User: The target is a Mesorhizobium serine hydrolase family protein, or possibly one domain of it: MTHFIILPGSGGSGPAHWQTRWESANPAMRRFQPSSWDLPDLTDWLAALEAAVIEAPEPPVLVAHSLSCLLVAHWQKISRRPVKAALLVGVPDPTAAVFPTYGMAFAKIPEGRLRFASLVVTSTNDPYGAPDYAEARAKQWGSGLAVIGPFGHINAESGLGDWPQGFALLDGLVSES

The starting design is a 77-residue minibinder: MEGITPEEMERLFAKYPLVEELVRELATMGSDDPAFYAVMSEFLDRAYDLDMTAEEFFAAVKILRAFKEEYRRRARQ

Predicted structure:
């Protein structure tokens, strides 16, 4: 059975977030456990992701949103643990005006391709990361790219509900990896 | 330090003296310190350049947490 690690961004993805809805509906999906959602600490979040991957019974699929997309890039440079695939939703641009100061520890993204299959998902109007930024990031990481409609930061405020289109993207990624 | 003995810490820092320097520096910083980003970035770059295993890297992270707690405790005195 495929195992999924949910990686929320800052704030931890509240009850209306598609990540939370997916986790509630799917017993194979569980979020990692950093010490704080509101004060992200890169070394804490790296350790929390490593622990979640170690606990997985087989190479997991990573389901990341926002700041955690940058976490995945940092983590995969340090850890050699196998990952089946990564869905990378709403990758933030550290040069965007809205990028928070507490996120700056994540901002120097390691160079190079990710070691596993991946798909970057972006909206047309994400204030944290424009489509051309998302495209450039996908090329650098060797990821596929999916551009969805005008859904902002692809979060609880985006009106996605259970986000069946996003789940289909995840299913396609998992089937090809 | 949970899961790290003093002997393990001494061995790690003897193997990677630059990592010891960066861990001790980071331990005195909050994430709002202007220099925090640069020192954190250097810590990560050194870990990769020194070809640290994941086990060694996460041992250094545990030591960093312990030093941050000790620094914070001393600052309250």
């Amino acid at each position: 059975m495929t195992h999924f690690i949910i990686l929320p961004g800052s704030g931890g993805s509240g009850p209306a977030h598609w990540q939370t809805r997916w986790e509630s509906a799917n017993p194979a999906m569980r979020r990692f456990q950093p010490s704080s959602w509101d004060l992200p600490d890169l070394t804490d979040w790296l350790a929390a992701l490593e622990a979640a991957v170690i606990e997985a019974p087989e190479p997991p699929v990573l389901v990341a949103h926002s700041l955690s997309c940058l976490l995945v890039a940092h983590w995969q440079k340090i850890s050699r643990r196998p990952v089946k695939a990564a869905l990378l939703v709403g990758v933030p641009d550290p040069t965007a005006a809205v990028f928070p100061t507490y996120g700056m520890a994540f901002a120097k993204i390691p160079e190079g391709r990710l070691r596993f299959a991946s798909l970057v998902v972006t909206s047309t109007n994400d204030p944290y990361g424009a489509p051309d930024y998302a495209e450039a990031r996908a090329k650098q990481w060797g990821s596929g790219l999916a551009v969805i409609g005008p859904f902002g930061h692809i979060n609880a405020e985006s009106g996605l509900g259970d986000w069946p289109q996003g789940f289909a993207l995840l299913d396609g990624l998992v089937s090809e990896s | 330090m949970e899961g790290i003995t003093p002997e393990e810490m001494e061995r790690l820092f003897a193997k990677y003296p630059l990592v010891e320097e960066l861990v001790r520096e980071l331990a005195t910083m909050g994430s709002d310190d202007p220099a925090f980003y640069a020192v954190m970035s250097e810590f990560l770059d050194r870990a990769y350049d020194l070809d640290m295993t994941a086990e060694e890297f996460f041992a250094a992270v545990k030591i960093l947490r312990a030093f941050k707690e000790e620094y914070r405790r001393r600052a309250r005195q």

Where do they meet?

Advisor: Binder helices 3 and 4 cover a largely helical patch. The binder's F57 and F58 rest on target L46 and I78, and its M40 and V61 on target T43. Binder D45, D51, R65 and K68 form salt bridges with target K108, R80, D44 and D41, respectively. All structures and effects on binding here are computed, not measured.

User: Is binding lost with L44->A in the binder?

Advisor: Yes, predicted binding declines sharply. Leucine only grazes target L42, L46 and H74, yet alanine leaves no reliable pose. The larger side chain may fill hydrophobic space or support the binder's fold.

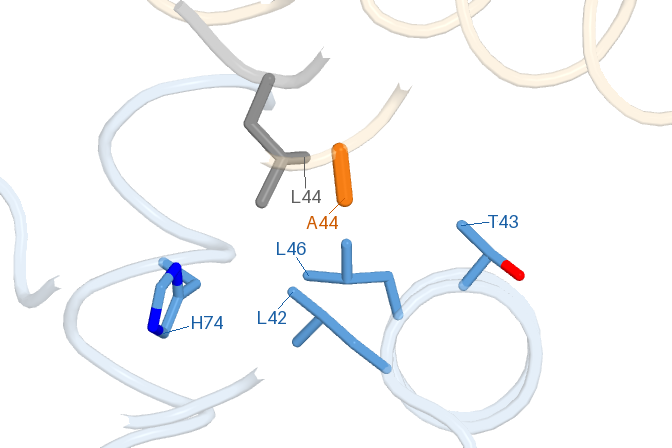
Binder L44->A near target L42, L46 and H74, with the old side chain gray, the new one orange and target residues blue. Each close-up shows one of several predicted models, with close polar atoms joined by dashes; the text goes by what most predictions agree on, which may be fewer bonds.

User: Does the Y37->D + M40->Q + F43->Q mutant lose affinity?

Advisor: No, predicted affinity is preserved. Q40 adds hydrogen bonds to target D41, T43 and the L42 backbone. Position 37 trades target A105 for Y102 while keeping M104, and position 43 loses its faint touch on target T43. Gains and losses may cancel, and the starting sequence remains the working design.

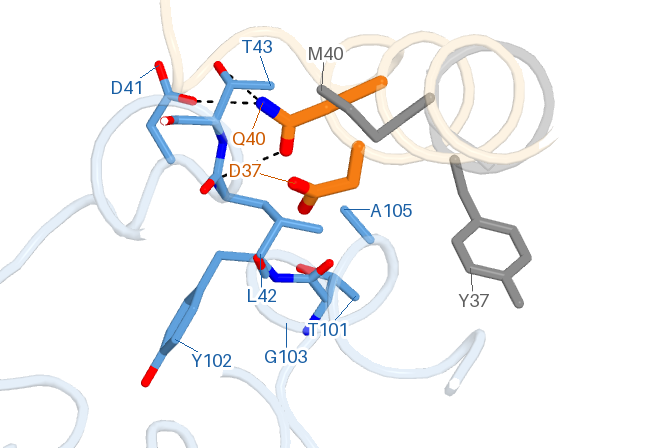
Y37->D + M40->Q with target D41, L42, T43, Y102 and A105.

User: Is binding enhanced by A38->K + A59->L + V61->I?

Advisor: No, it is predicted to diminish, and no trustworthy pose emerges. Of the original residues, only V61 holds a steady contact, with target T43. Isoleucine might crowd that spot, but the mutations cannot be separated.

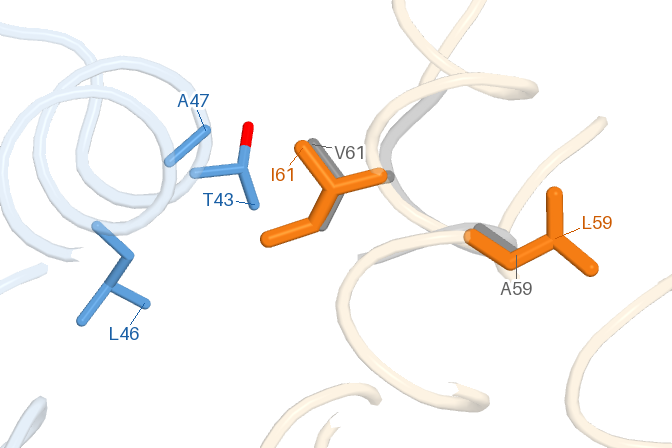
V61->I + A59->L with target T43, L46 and A47.

User: Is binding lost with F43->Y + F57->W + V61->I?

Advisor: Yes, modelled binding declines, with the placement uncertain. All three enlarge residues facing the target: F43 and V61 at its T43, and F57 at its L46 and I78. There may be too little room.

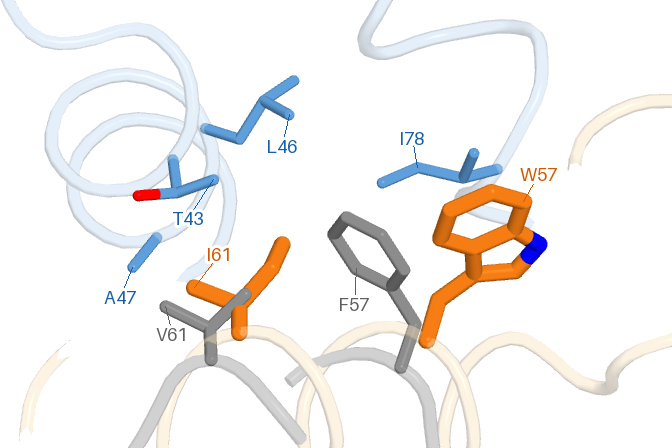
V61->I + F57->W with target T43, L46, A47 and I78.

User: Does R65->I lose affinity?

Advisor: Yes, affinity is predicted to fall, and the model cannot settle on a pose. Arginine pairs with target D44, and isoleucine has neither the charge nor the reach to replace it.

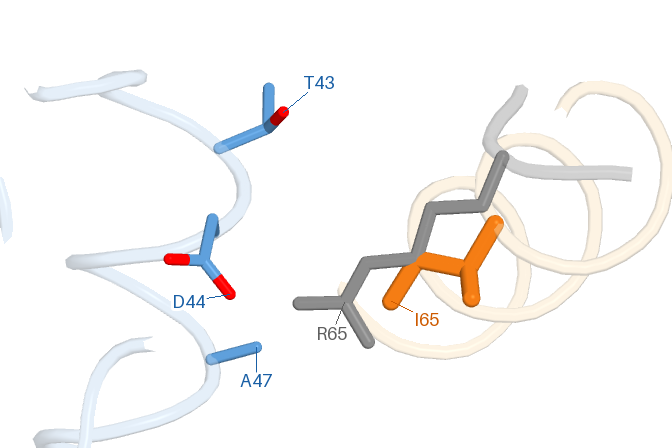
R65->I with target T43, D44 and A47.

User: Is binding enhanced by M40->Q alone?

Advisor: Yes, predicted binding is enhanced. Methionine simply rests on target T43. Glutamine keeps that contact, adds target L42 and hydrogen-bonds to target D41, while binder F43 settles against T43. An amide probably suits this polar rim better. This becomes the working design.

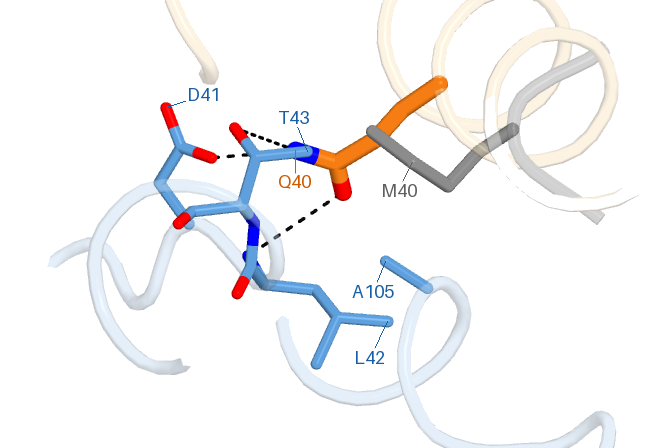
M40->Q with target D41, L42, T43 and A105.

User: Is binding lost with F36->L?

Advisor: No, it's preserved in the prediction. Leucine gives up the ring's contact with target D41, and binder Q40 stops packing against target L42 and T43. Binder S31 picks up target L39, perhaps compensating. The working design keeps F36.

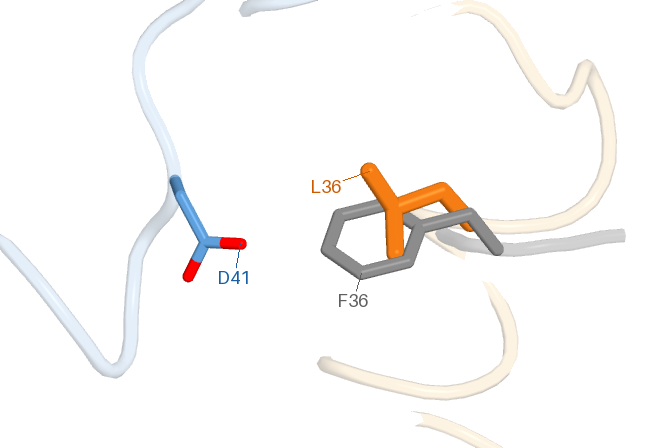
F36->L beside target D41.

User: Does A54->D + L64->M + R65->I lose affinity?

Advisor: Yes, much of the predicted affinity is lost. The small A54, which skims target I78 and S79, becomes an acid close to target E50, so repulsion is likely. I65 also forfeits the salt bridge and backbone hydrogen bond to target D44. Either residue at 64 merely brushes target T43.

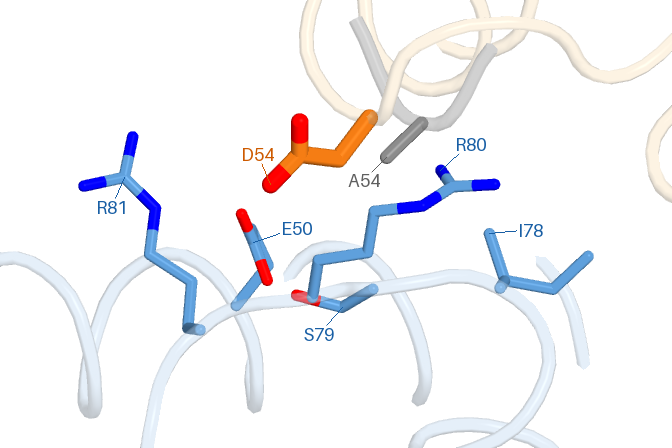
A54->D with target E50, I78, S79 and R80.

User: Is binding enhanced by L44->M + M52->L + V61->A?

Advisor: Yes, greatly, according to the prediction. In the working design, L44 leans on target L42, whereas flexible methionine reaches L46 too. A61 sits more lightly on target T43 than valine, and neither residue at 52 makes a lasting contact. Binder R65 gains packing on target D44 and a hydrogen bond to target S35. A longer chain at 44 and a smaller one at 61 may seat the helices better, though neither is tested alone. All three join the working design.

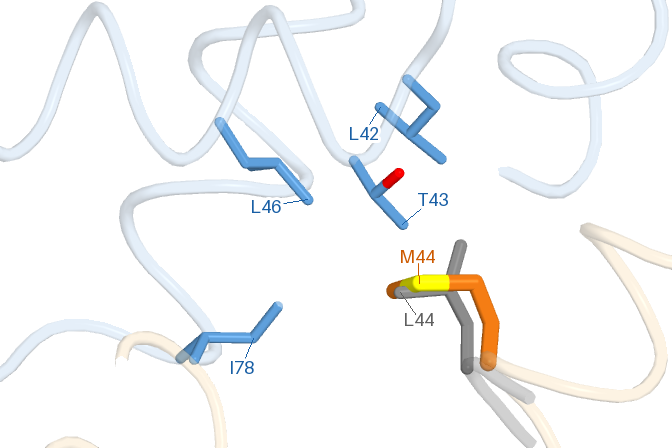
L44->M with target L42, T43, L46 and I78.

User: Is binding lost with M44->Y + A54->W + K68->N?

Advisor: Yes, computed binding drops steeply. Y44 hydrogen-bonds to target T43 but loses L46, and N68 gives up the salt bridge to target D41. W54 spreads over target L46, E50, W75, I78 and S79, and the binder shifts. The bulky rings may gain their contacts at the expense of overall fit.

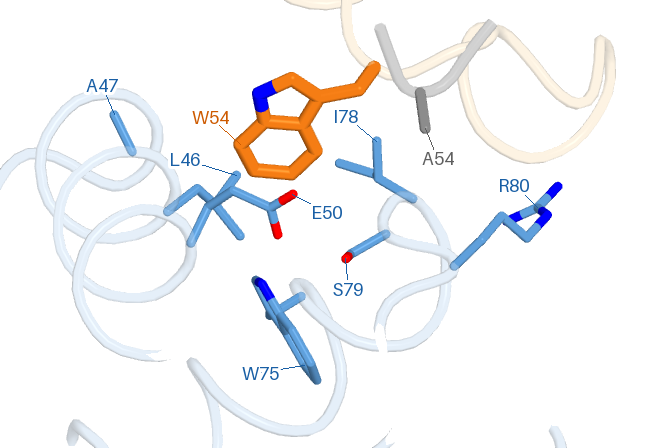
A54->W with target L46, E50, W75, I78 and S79.

User: Does Q40->G + F43->S + M44->W lose affinity?

Advisor: Yes, the predicted loss is large, with no dependable pose. Glycine removes Q40's hydrogen bonds to target D41, L42 and T43, and may loosen the helix. Serine removes the ring lying on target T43, and tryptophan may not fit where methionine meets target L42 and L46.

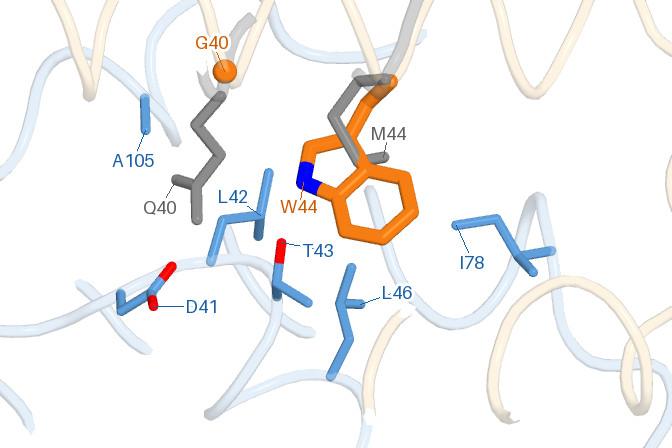
M44->W + Q40->G with target D41, L42, T43 and L46.

User: Is binding enhanced by F58->Y?

Advisor: No, it is strongly diminished in the model. Tyrosine keeps target L46, A47, E50 and I78 but loses W75 and S79, and binder R65 stops packing on target D44. These modest changes hardly explain the drop. The added hydroxyl may be costly to bury in a largely nonpolar pocket.

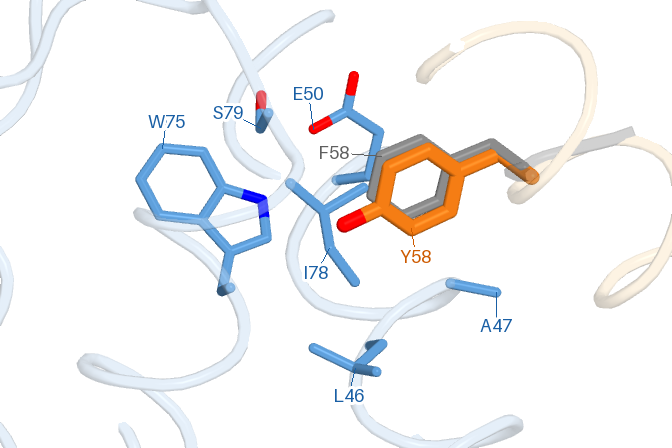
F58->Y with target L46, A47, E50, W75, I78 and S79.

User: Is binding lost with D32->S + F57->L + F58->T?

Advisor: Yes, predicted binding falls heavily, and the binder docks differently. Both phenylalanines cover target L46 and I78, and neither replacement does: L57 moves to target A47, E50 and A51, while T58 just grazes A51. Position 32 swaps target L39 for a faint touch on K108. Losing the aromatic pair probably unseats the binder.

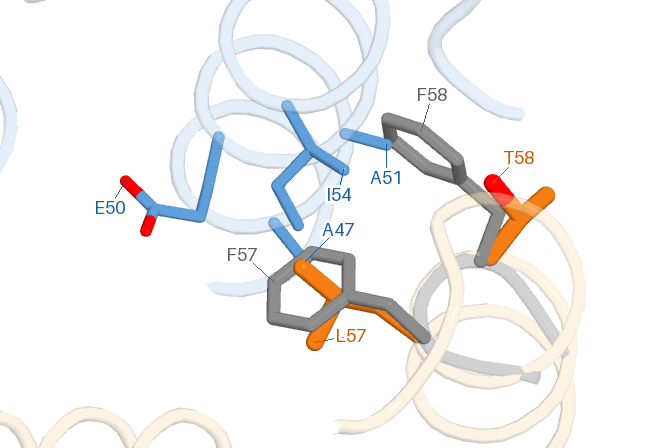
F58->T + F57->L with target A47, E50 and A51, the old binder laid onto the new pose.

User: Does A54->V + F57->M + R72->Y lose affinity?

Advisor: Yes, expected affinity is far lower, and no credible pose remains. Methionine replaces a ring covering target L46 and I78, and valine adds bulk beside target I78, S79 and R80. Either could matter more than the change at R72, which has no stable contact.

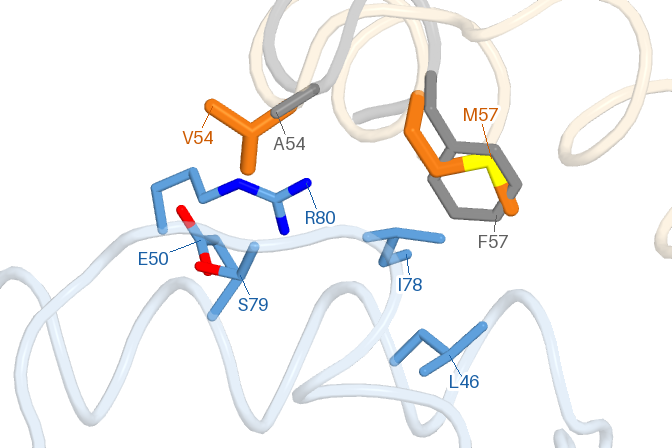
A54->V + F57->M with target L46, I78, S79 and R80.

User: Is binding enhanced by F36->N + A61->H + K68->N?

Advisor: No, predicted binding is much diminished. H61 makes more contact than alanine, hydrogen-bonding to target T43 and pressing on D44 and A47. However, target D41 loses its contact with binder position 36, its salt bridge to 68 and its hydrogen bond to Q40. Those losses, or crowding at 61, may be responsible.

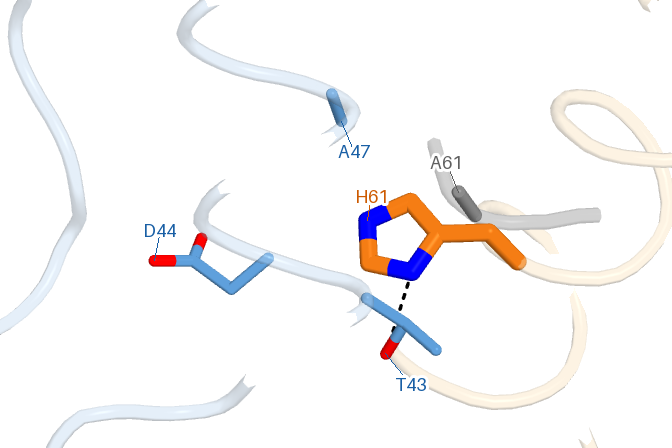
A61->H with target T43, D44 and A47.

User: Is binding lost with E2->R + Y37->D + S41->E?

Advisor: No, the prediction is a gain. None of the new residues steadily touches the target, and D37 abandons tyrosine's contacts with target T101, M104 and A105. Elsewhere, binder Y48 gains target P110 and a hydrogen bond to H74, and binder Q40 bonds to the target's T43 backbone, while a few other contacts lapse. The benefit looks indirect, and its source is unclear. The working design takes all three.

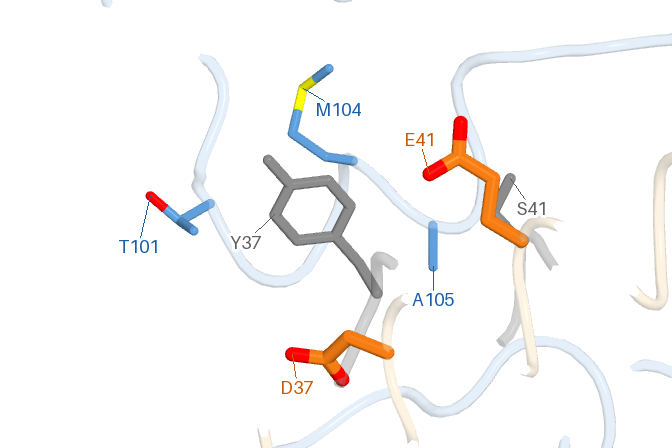
Y37->D + S41->E with target T101, M104 and A105.

User: Does M44->V + D45->E + F58->Y lose affinity?

Advisor: Yes, predicted affinity collapses, leaving no convincing pose. F58->Y is already costly alone. Valine may also fall short of target L42 and L46, while glutamate keeps the charge facing target K108 but changes its reach.

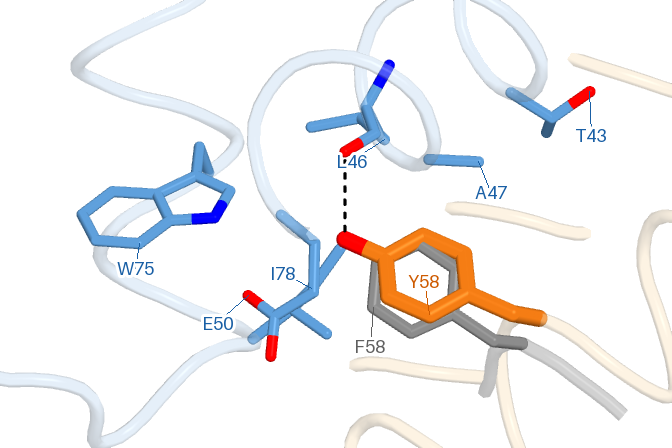
F58->Y with target L46, A47, E50, W75 and I78.

User: Which design is best overall?

Advisor: The one carrying E2->R + Y37->D + M40->Q + S41->E + L44->M + M52->L + V61->A. It is predicted to bind far better than the start, with a confidently modelled interface: MRGITPEEMERLFAKYPLVEELVRELATMGSDDPAFDAVQEEFMDRAYDLDLTAEEFFAAAKILRAFKEEYRRRARQ

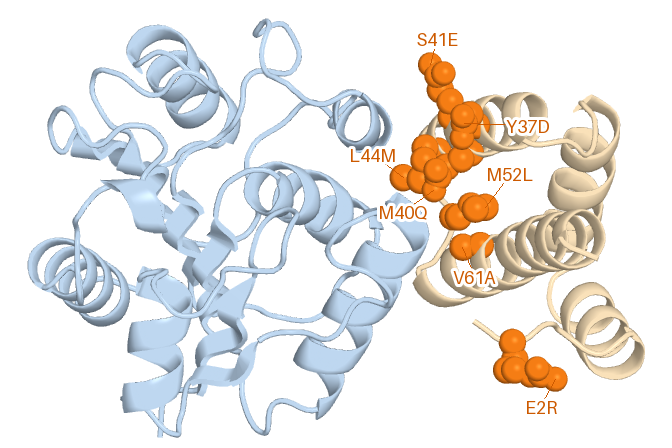
The final complex, target pale blue and binder pale orange, with side chains that differ from the start as orange spheres.

User: What does this target want from a binder?

Advisor: The predictions favor a hydrophobic center, with binder F57 and F58 over target L46 and I78, and a flexible nonpolar chain such as M44 against target L42 and L46. Around target T43, they favor a hydrogen-bonding glutamine at binder position 40, with F43 and a small A61 alongside. At the rim, binder Y48 hydrogen-bonds to target H74, D45 pairs with target K108, K68 pairs with target D41, and R65 lies against target D44.

Single mutants argue against alanine at binder position 44, a hydroxyl on the ring at 58 and isoleucine at 65. With less certainty, because the mutations come in groups, the predictions also disfavor rings at 44, replacing F57 or K68, enlarging 54 or 61, and placing an acid near target E50.